# Mutations at the interface of a minibinder and a Pseudovibrio oxidoreductase

Target, a Pseudovibrio oxidoreductase: MTTELNKTAEVFKDGKIETDVWRYITDDEELPANGKLIFSLERFLQKEQELKKTNTVLGVVLRAGEKAEALKDHLDTLELVAVDFPSFADGRSFSAARILRDTLGYAGEIRAVGPFILDQIGFMARCGINSYALDNPRLKADLVAGNLNEVTAYTQPVFARKEAPAGTRPWARRPV

Starting binder, 71 residues: MSLLFSDDDLEEYEELLEAMRQNIRWFREEIERVGPDNEELVEEFIEEMILWYRLIRRKFREILRRRRERQ

A model of the two together, with the target as the first chain:
């Protein structure tokens, strides 16, 4: 397959859609001379010292099920850790993101990748994810259609209220 | 697995519910493994997964409703 060079990948980050400057590098691809590069966990761990000698900025993608602790002693090297959601129903990477952010204290970019949908972004943000790959055309379309200012509205208790009895204030049923 | 619910796929909905139950179990086990006294964090995650489940259930009900209207 030839990469479509006239189409740039996009990311939702800091409330806006940006051109993604990160490149995902396959395990059999030769190392580029520079750039912001995302490697598999396995390749990063095997090649870290070689990668540190290049004029590159390093990121790693954790596949669903891979353990965030594998990066514990490497996080100062990484400006991005991506966590993979292979389907919107596969939530294994929620814990990986939470462990990265809270347990391991990672302060860098944690990025969600995979075929997730707009409704998941709020929950992902609570897990510590702060950028969102827009490979899914439906997600980009939803964001472009003017829903950017309302992303937090999809994560508010309103969704829980639709199953509550009429006439109750849903926030009053939760201790504050 | 399909990102879209088909009109005839109650089995996909049930598989989705089971996947969500497994996600909760996975999260609990992973968080408990990395630190003691994580009960509050696990309860917070379960609460979030319940909200997510309700969102998926609502979207699935909309798909079924639209199927009836097309008939």
């Amino acid at each position: 397959m030839t990469t479509e060079l006239n189409k740039t990948a996009e990311v939702f980050k800091d409330g806006k859609i940006e051109t993604d400057v990160w490149r995902y590098i396959t395990d059999d691809e030769e190392l580029p001379a520079n750039g912001k590069l995302i490697f598999s966990l396995e390749r990063f761990l095997q090649k870290e010292q070689e990668l540190k000698k290049t004029n590159t900025v390093l990121g790693v993608v954790l596949r669903a099920g891979e353990k965030a602790e594998a990066l514990k002693d490497h996080l100062d090297t990484l400006e991005l850790v991506a966590v993979d959601f292979p389907s919107f129903a596969d939530g294994r990477s929620f814990s990986a993101a939470r462990i990265l952010r809270d347990t391991l204290g990672y302060a860098g970019e944690i990025r969600a990748v995979g075929p997730f949908i707009l409704d998941q972004i709020g929950f992902m943000a609570r897990c510590g994810i702060n950028s969102y790959a827009l490979d899914n055309p439906r997600l980009k379309a939803d964001l472009v259609a003017g829903n950017l200012n309302e992303v937090t509205a999809y994560t508010q208790p309103v969704f829980a209220r639709k199953e509550a009895p009429a006439g109750t204030r849903p926030w009053a049923r939760r201790p504050v | 697995m399909s990102l879209l619910f088909s009109d005839d796929d109650l089995e996909e909905y049930e598989e989705l519910l089971e996947a969500m139950r497994q996600n909760i179990r996975w999260f609990r086990e992973e968080i408990e493994r990395v630190g003691p006294d994580n009960e509050e964090l696990v309860e917070e995650f379960i609460e979030e997964m319940i909200l997510w489940y309700r969102l998926i259930r609502r979207k699935f009900r909309e798909i079924l409703r639209r199927r009836r209207e097309r008939q």

The binder laid two helices across a target site that mixed hydrophobic residues (Phe88, Phe94, Ile99, Phe123) with charged ones (Lys67, Glu69, Arg98, Arg126). All structures and binding effects described here, however plausible, were computed rather than measured. Each mutant was made from, and compared with, the best design up to that point, called the parent.

## p.Glu48Asn/p.Leu51Trp

The p.Glu48Asn/p.Leu51Trp mutant was assessed, and its predicted binding was weaker than the parent's. In helix 2, Asn48 kept Glu48's contact with target Phe123 but not its salt bridge to Arg126. Leu51 had lacked a steady partner, whereas Trp51 reached target Arg174 and Pro175. The binder shifted, and its Trp26 lost hydrogen bonds to target Arg92 and Ser95.

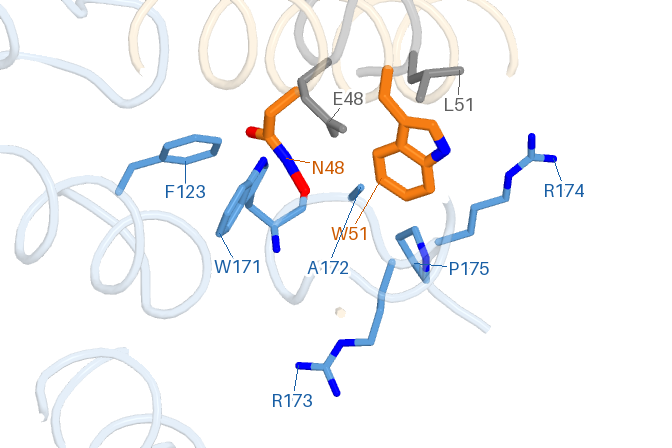
Positions 48 and 51 of p.Glu48Asn/p.Leu51Trp, with old side chains in gray laid onto the new pose, new ones in orange, and target residues including Phe123, Arg174 and Pro175 in blue. In every panel, a dashed line is a polar contact in that particular model; only those that persist from model to model count as bonds in the text.

## p.Glu30Thr/p.Leu51Arg

With p.Glu30Thr/p.Leu51Arg, predicted binding suffered greatly, and the binder could not be placed reliably. Glu30, in helix 1, had touched target Ser95 and paired with Lys67, a salt bridge that threonine cannot form. The added charge at binder position 51 may also have contributed.

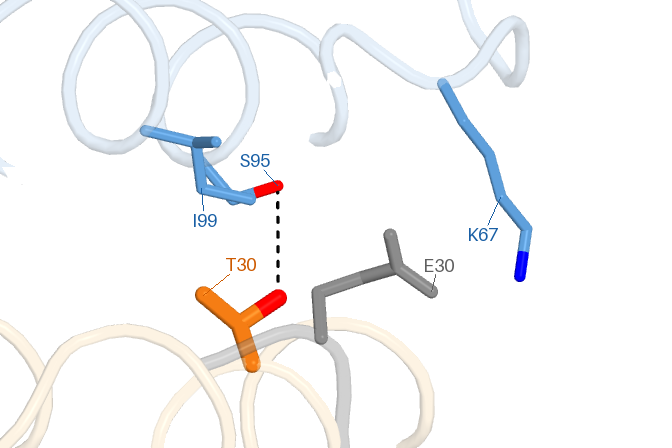
p.Glu30Thr near target Lys67, Ser95 and Ile99.

## p.Glu48Tyr/p.Met49Arg

Against the parent, p.Glu48Tyr/p.Met49Arg lost on predicted affinity, and its placement was uncertain. Both original residues had rested against target Phe123. Removing an acid and adding a base plausibly suited a surface bearing Arg126 poorly.

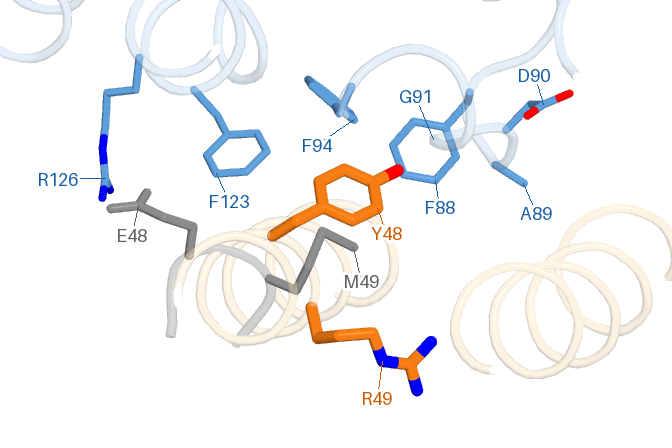
p.Glu48Tyr/p.Met49Arg near target Phe94, Phe123 and Arg126.

## p.Leu41Trp/p.Trp52Thr

Once p.Leu41Trp/p.Trp52Thr was introduced, the modelled interaction weakened sharply, leaving no dependable arrangement. In helix 2, Leu41 had lain against target Arg98 and Trp52 against Gln120. Crowding at the first position or lost surface at the second could have been responsible.

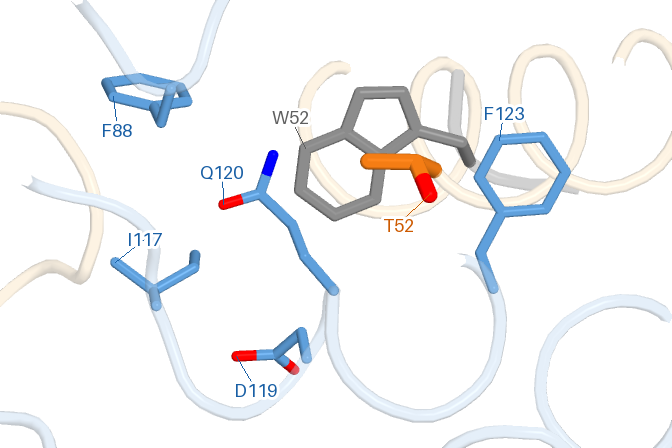
p.Trp52Thr, superposed on the parent's pose, near target Phe88, Gln120 and Phe123.

## p.Asn38Pro

For p.Asn38Pro, predicted binding was far weaker than the parent's, and the docking was unresolved. Asn38 sat in the loop between the helices with no steady target partner, so contacts did not explain the loss. Proline restricts the backbone and may have distorted the turn.

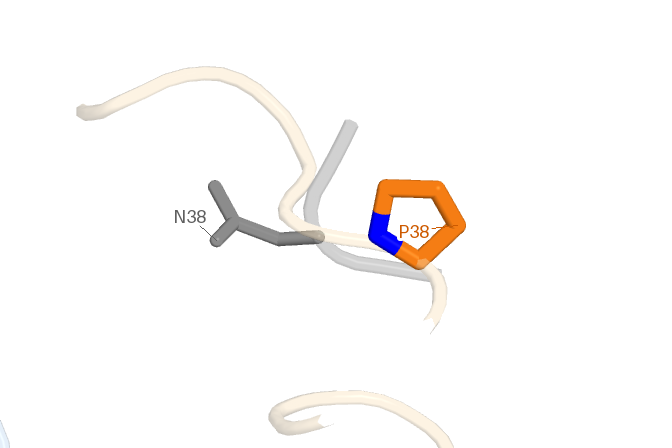
p.Asn38Pro, superposed on the parent's pose, with no target residue close enough to show.

## p.Met1Phe/p.Phe45Tyr

With p.Met1Phe/p.Phe45Tyr, computed binding suffered severely, and no trustworthy complex emerged. The binder's terminal Met1 had made no lasting contact, while Phe45, in helix 2, had nestled against target Phe94 and Phe123. A hydroxyl can be costly among aromatic rings, but the two mutations could not be judged separately.

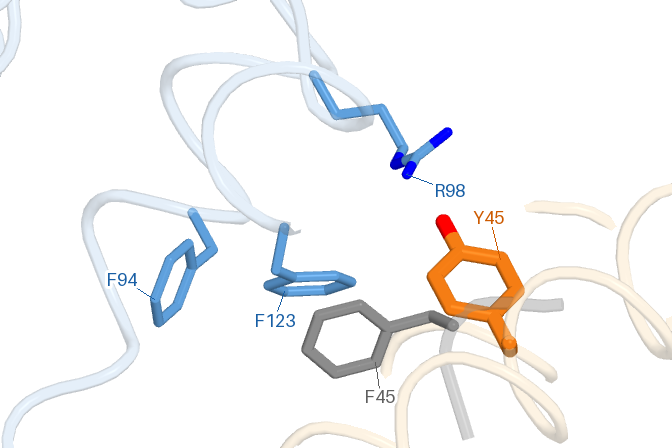
p.Phe45Tyr near target Phe94, Arg98 and Phe123.

## p.Glu48Gln

Against the parent, p.Glu48Gln lost on predicted affinity and could not be positioned with confidence. Glutamine keeps glutamate's shape but lacks its charge. This suggested that the carboxylate mattered, in this parent perhaps through its salt bridge to target Arg126.

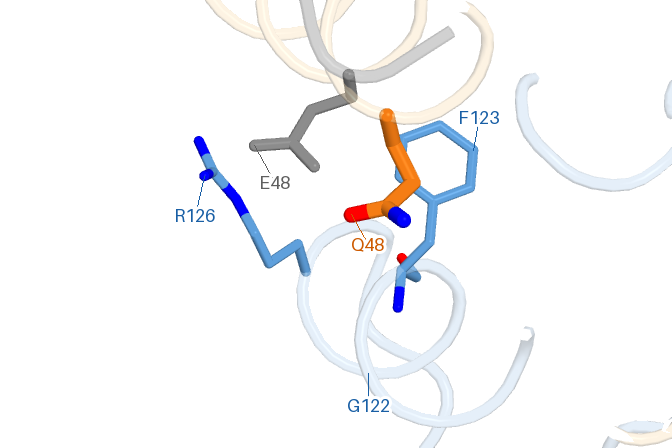
p.Glu48Gln, superposed on the parent's pose, near target Phe123 and Arg126.

## p.Arg33Ile

Once p.Arg33Ile was introduced, the predicted interaction weakened greatly, and the binding mode became unclear. Arg33, in helix 1, had formed a salt bridge with target Glu69 while lying near the like-charged Lys67. Short, nonpolar isoleucine could offer neither repulsion nor pairing, and the pairing apparently counted for more.

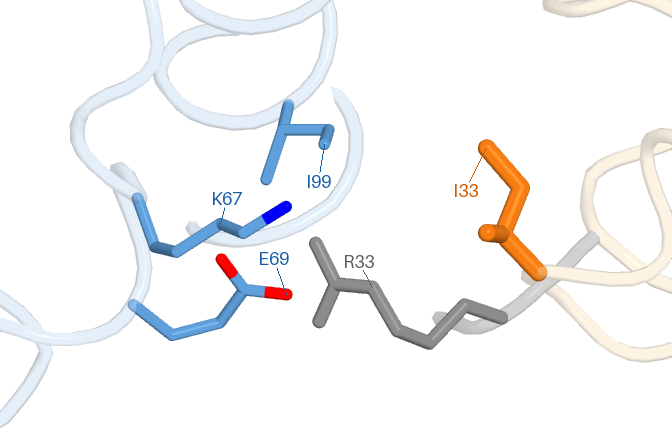
p.Arg33Ile, superposed on the parent's pose, near target Lys67, Glu69 and Ile99.

## p.Met1Ile

The p.Met1Ile mutant was predicted to bind more weakly than the parent, with an ill-defined placement. The binder's Met1 had held no steady contact, so the interface offered no explanation.

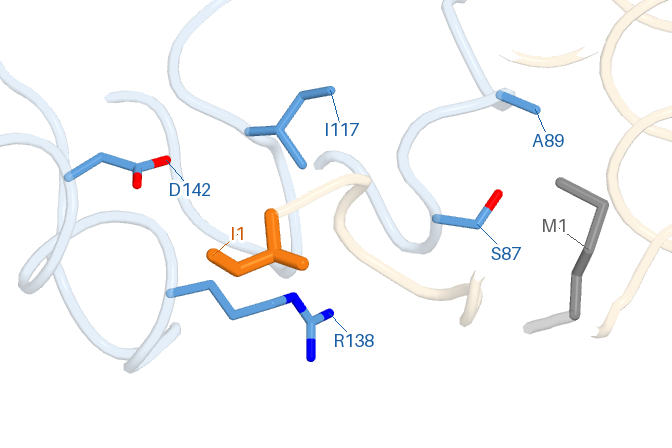
p.Met1Ile, superposed on the parent's pose, near target Ala89, Ile117 and Arg138.

## p.Leu16Gln/p.Arg33Lys

With p.Leu16Gln/p.Arg33Lys, predicted binding suffered heavily, and the complex was poorly determined. Leu16, in helix 1, had covered target Phe88 and Ala89, a nonpolar patch less suited to glutamine. Lysine preserved the charge at position 33 but might have reached target Glu69 less well.

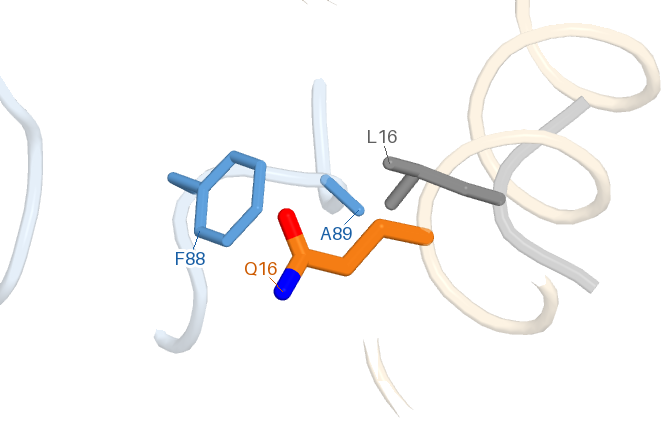
p.Leu16Gln, superposed on the parent's pose, near target Phe88 and Ala89.

## p.Glu44Leu

Against the parent, p.Glu44Leu won on predicted affinity by a wide margin. Glu44, in helix 2, had formed a salt bridge with target Arg126. Leu44 instead settled against target Arg98, Phe123 and Cys127, and burying this largely nonpolar surface probably outweighed the lost ion pair.

The binder also shifted. Its Trp26 met target Asp90 but gave up Gly65 and a hydrogen bond to the Arg92 backbone, while its Glu30 gained a hydrogen bond to target Ser95. This mutant became the parent.

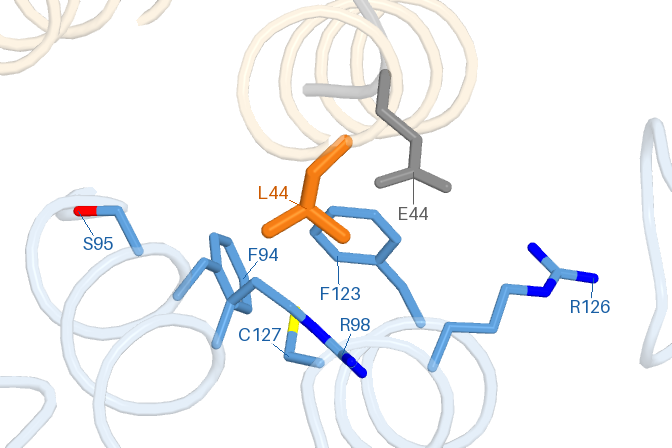
p.Glu44Leu, with the old binder laid onto the new pose, near target Arg98, Phe123, Arg126 and Cys127.

## p.Trp26Met/p.Glu39Lys

Once p.Trp26Met/p.Glu39Lys was introduced, the computed interaction weakened drastically, and no convincing pose remained. Trp26, in helix 1, had lain against target Asp90 and Arg92, and flexible methionine may have been a poor substitute for its broad ring. Glu39 had no steady target partner, although reversing its charge could also have mattered.

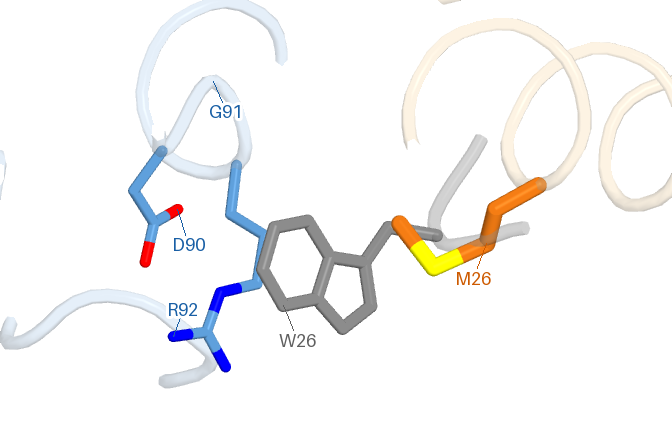
p.Trp26Met, superposed on the parent's pose, near target Asp90, Gly91 and Arg92.

## p.Gln22Glu/p.Phe27Met

For p.Gln22Glu/p.Phe27Met, predicted binding was stronger than the parent's. Neither helix 1 position engaged the target steadily before or after, Phe27 having lost the contacts it made in the starting design. The gains came in helix 2, where Phe45 met target Ser95, and Leu51 and Trp52 met Phe94. An indirect adjustment between the helices seemed plausible, though neither mutation could be credited alone. Both were carried forward with Leu44 as the new parent.

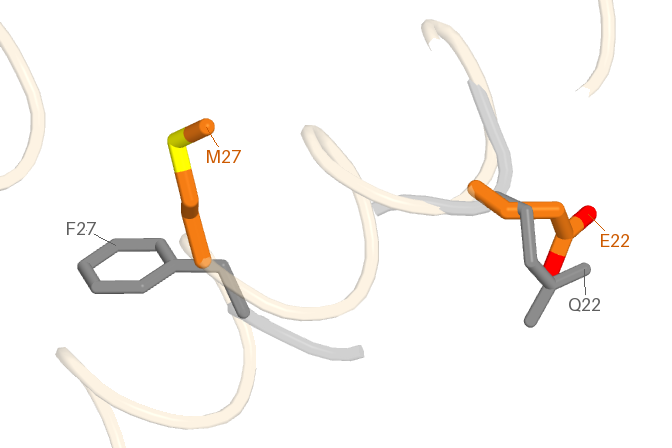
p.Gln22Glu/p.Phe27Met, with no target residue close enough to show.

## p.Trp26Tyr/p.Glu48Phe

With p.Trp26Tyr/p.Glu48Phe, predicted binding suffered greatly. Tyr26 kept target Arg92, exchanged Asp90 for Gly65 and hydrogen-bonded to Lys67. Glu48 by now lay against target Phe94 and Phe123, and Phe48 retained both while adding Gly91. However, the pose moved, and binder Leu51 and Trp52 lost target Phe94, which may have cost more than the new contacts returned.

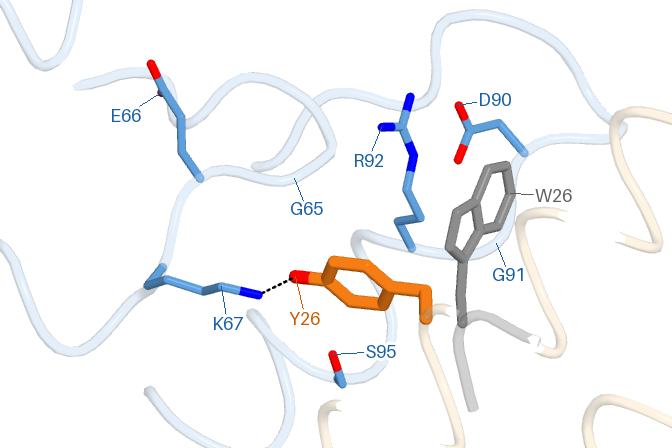
p.Trp26Tyr near target Gly65, Lys67, Asp90 and Arg92.

## p.Glu43Thr/p.Phe45Tyr

Against the parent, p.Glu43Thr/p.Phe45Tyr roughly tied on predicted affinity. Thr43 grazed target Arg126, where Glu43 had held no steady contact. Tyr45 kept phenylalanine's contact with target Ser95 and added a hydrogen bond, and binder Leu44 also reached that serine. Tyrosine thus appeared tolerable now that position 45 faced a polar residue, but the pair brought no net gain and was not retained.

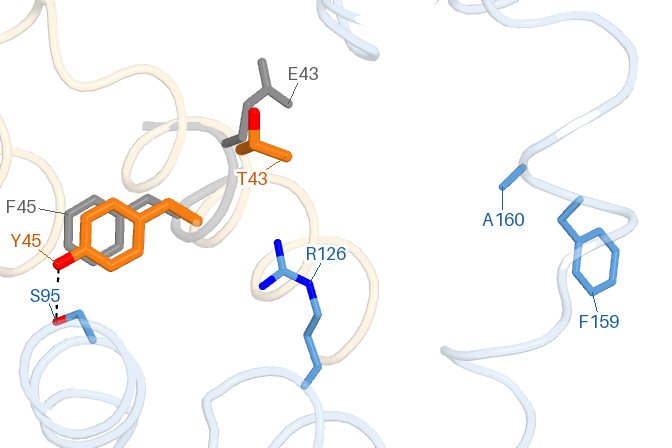
p.Glu43Thr/p.Phe45Tyr near target Ser95, Arg126 and Phe159.

## p.Glu48Leu

Once p.Glu48Leu was introduced, the modelled interaction weakened sharply. Leu48 touched target Phe94 and Phe123, just as Glu48 had, but binder Trp52 lost Phe94. No salt bridge was at stake at position 48 in this parent, so that pairing could not fully explain the preference for glutamate. Its unbranched stem and charged tip may together have suited the surroundings better.

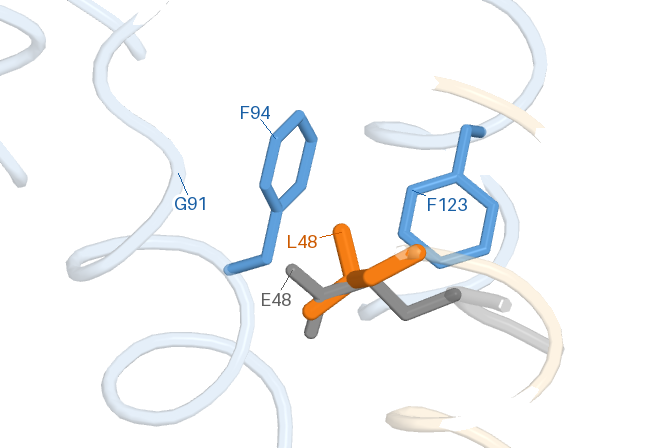
p.Glu48Leu near target Gly91, Phe94 and Phe123.

## p.Glu30Ala/p.Ile50Val

The p.Glu30Ala/p.Ile50Val mutant was predicted to bind far more weakly than the parent. Ala30 only brushed target Ser95 and Ile99, forfeiting Glu30's salt bridge to Lys67 and hydrogen bond to Ser95. Position 50 had no steady partner either way. Binder Val34 and Leu41 gained target Ile99 and Arg98, respectively, while Leu16 lost Phe88. The missing polar bonds were the likeliest cause, though an effect of Val50 was not excluded.

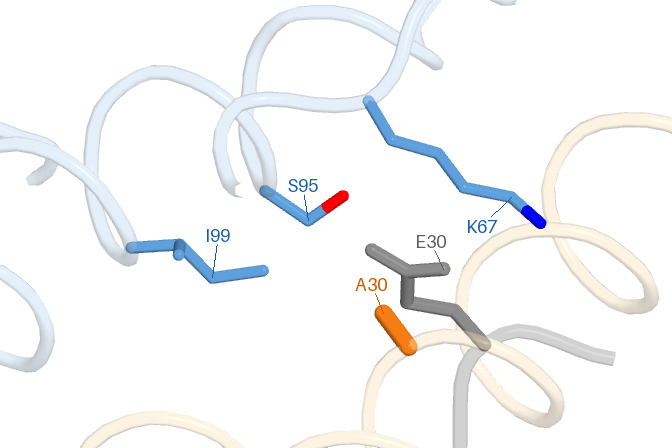
p.Glu30Ala near target Lys67, Ser95 and Ile99.

## p.Ile31Leu/p.Glu48Phe

With p.Ile31Leu/p.Glu48Phe, computed binding suffered severely. Position 31 stayed clear of steady contact, and Phe48 again added target Gly91 to Phe94 and Phe123. Binder Trp26 gained target Gly91 and Ser95, and Ile46 reached Trp171, but Leu51 and Trp52 once more lost Phe94. The recurrence suggested that a ring at position 48 displaced these neighbours.

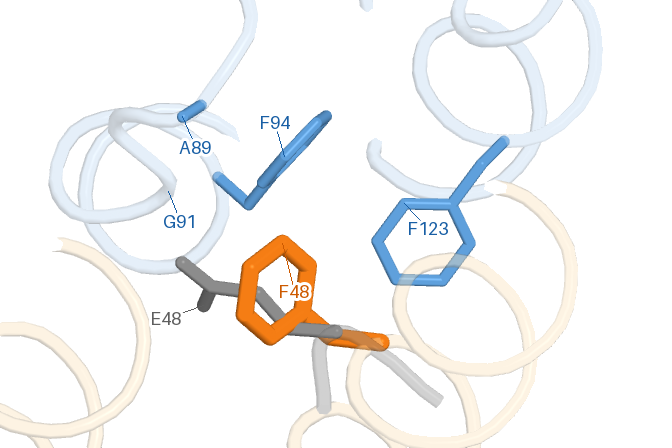
p.Glu48Phe near target Ala89, Gly91, Phe94 and Phe123.

## The final design

The best design overall carried p.Gln22Glu/p.Phe27Met/p.Glu44Leu. It was predicted to bind far better than the starting binder, with a confidently modelled interface.

Final sequence: MSLLFSDDDLEEYEELLEAMRENIRWMREEIERVGPDNEELVELFIEEMILWYRLIRRKFREILRRRRERQ

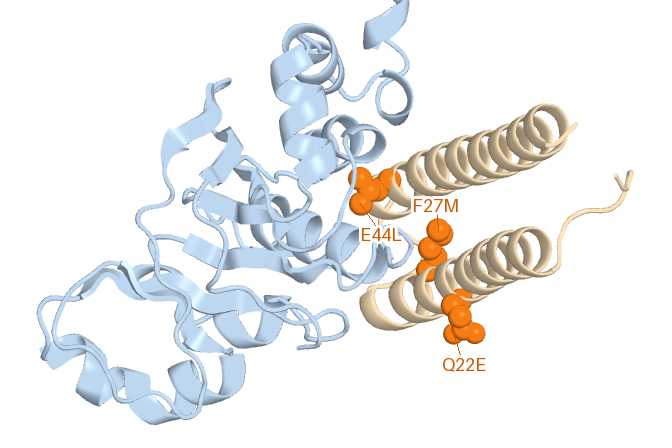
The whole final complex, with the target in pale blue, the binder in pale orange and side chains that differ from the start as orange spheres.

## What the target wants from a binder

On helix 2, the predictions favored a nonpolar side chain at position 44, where leucine against target Arg98, Phe123 and Cys127 gave the clearest gain. They also favored keeping Leu51 and Trp52 against target Phe94, with Glu48 beside them. Position 45 accepted phenylalanine or, in the later setting, tyrosine. Around this core, binder Glu40, Glu47 and Arg58 paired with target Arg98, Arg126 and Asp119, respectively, although these were never mutated.

On helix 1, the predictions favored complementary charges: Glu30 for target Lys67 and Ser95, and Arg33 for Glu69. They also supported keeping hydrophobic Leu16 against target Phe88 and the large Trp26 ring against Asp90 and Arg92. The evidence for positions 16, 26 and 30 came only from double mutants. Binder Asn23, left untested, hydrogen-bonded to the backbone of target Ala89 and Gly91, and the Glu22 and Met27 pair seemed to help indirectly.

The predictions argued against proline at loop position 38, against stripping the charges from positions 30 and 33, and against every replacement tried for Glu48. Trading an acid for leucine was strongly favored at position 44 and strongly disfavored one helical turn away, so a nearby aromatic surface was not in itself a reason to add a hydrophobic side chain.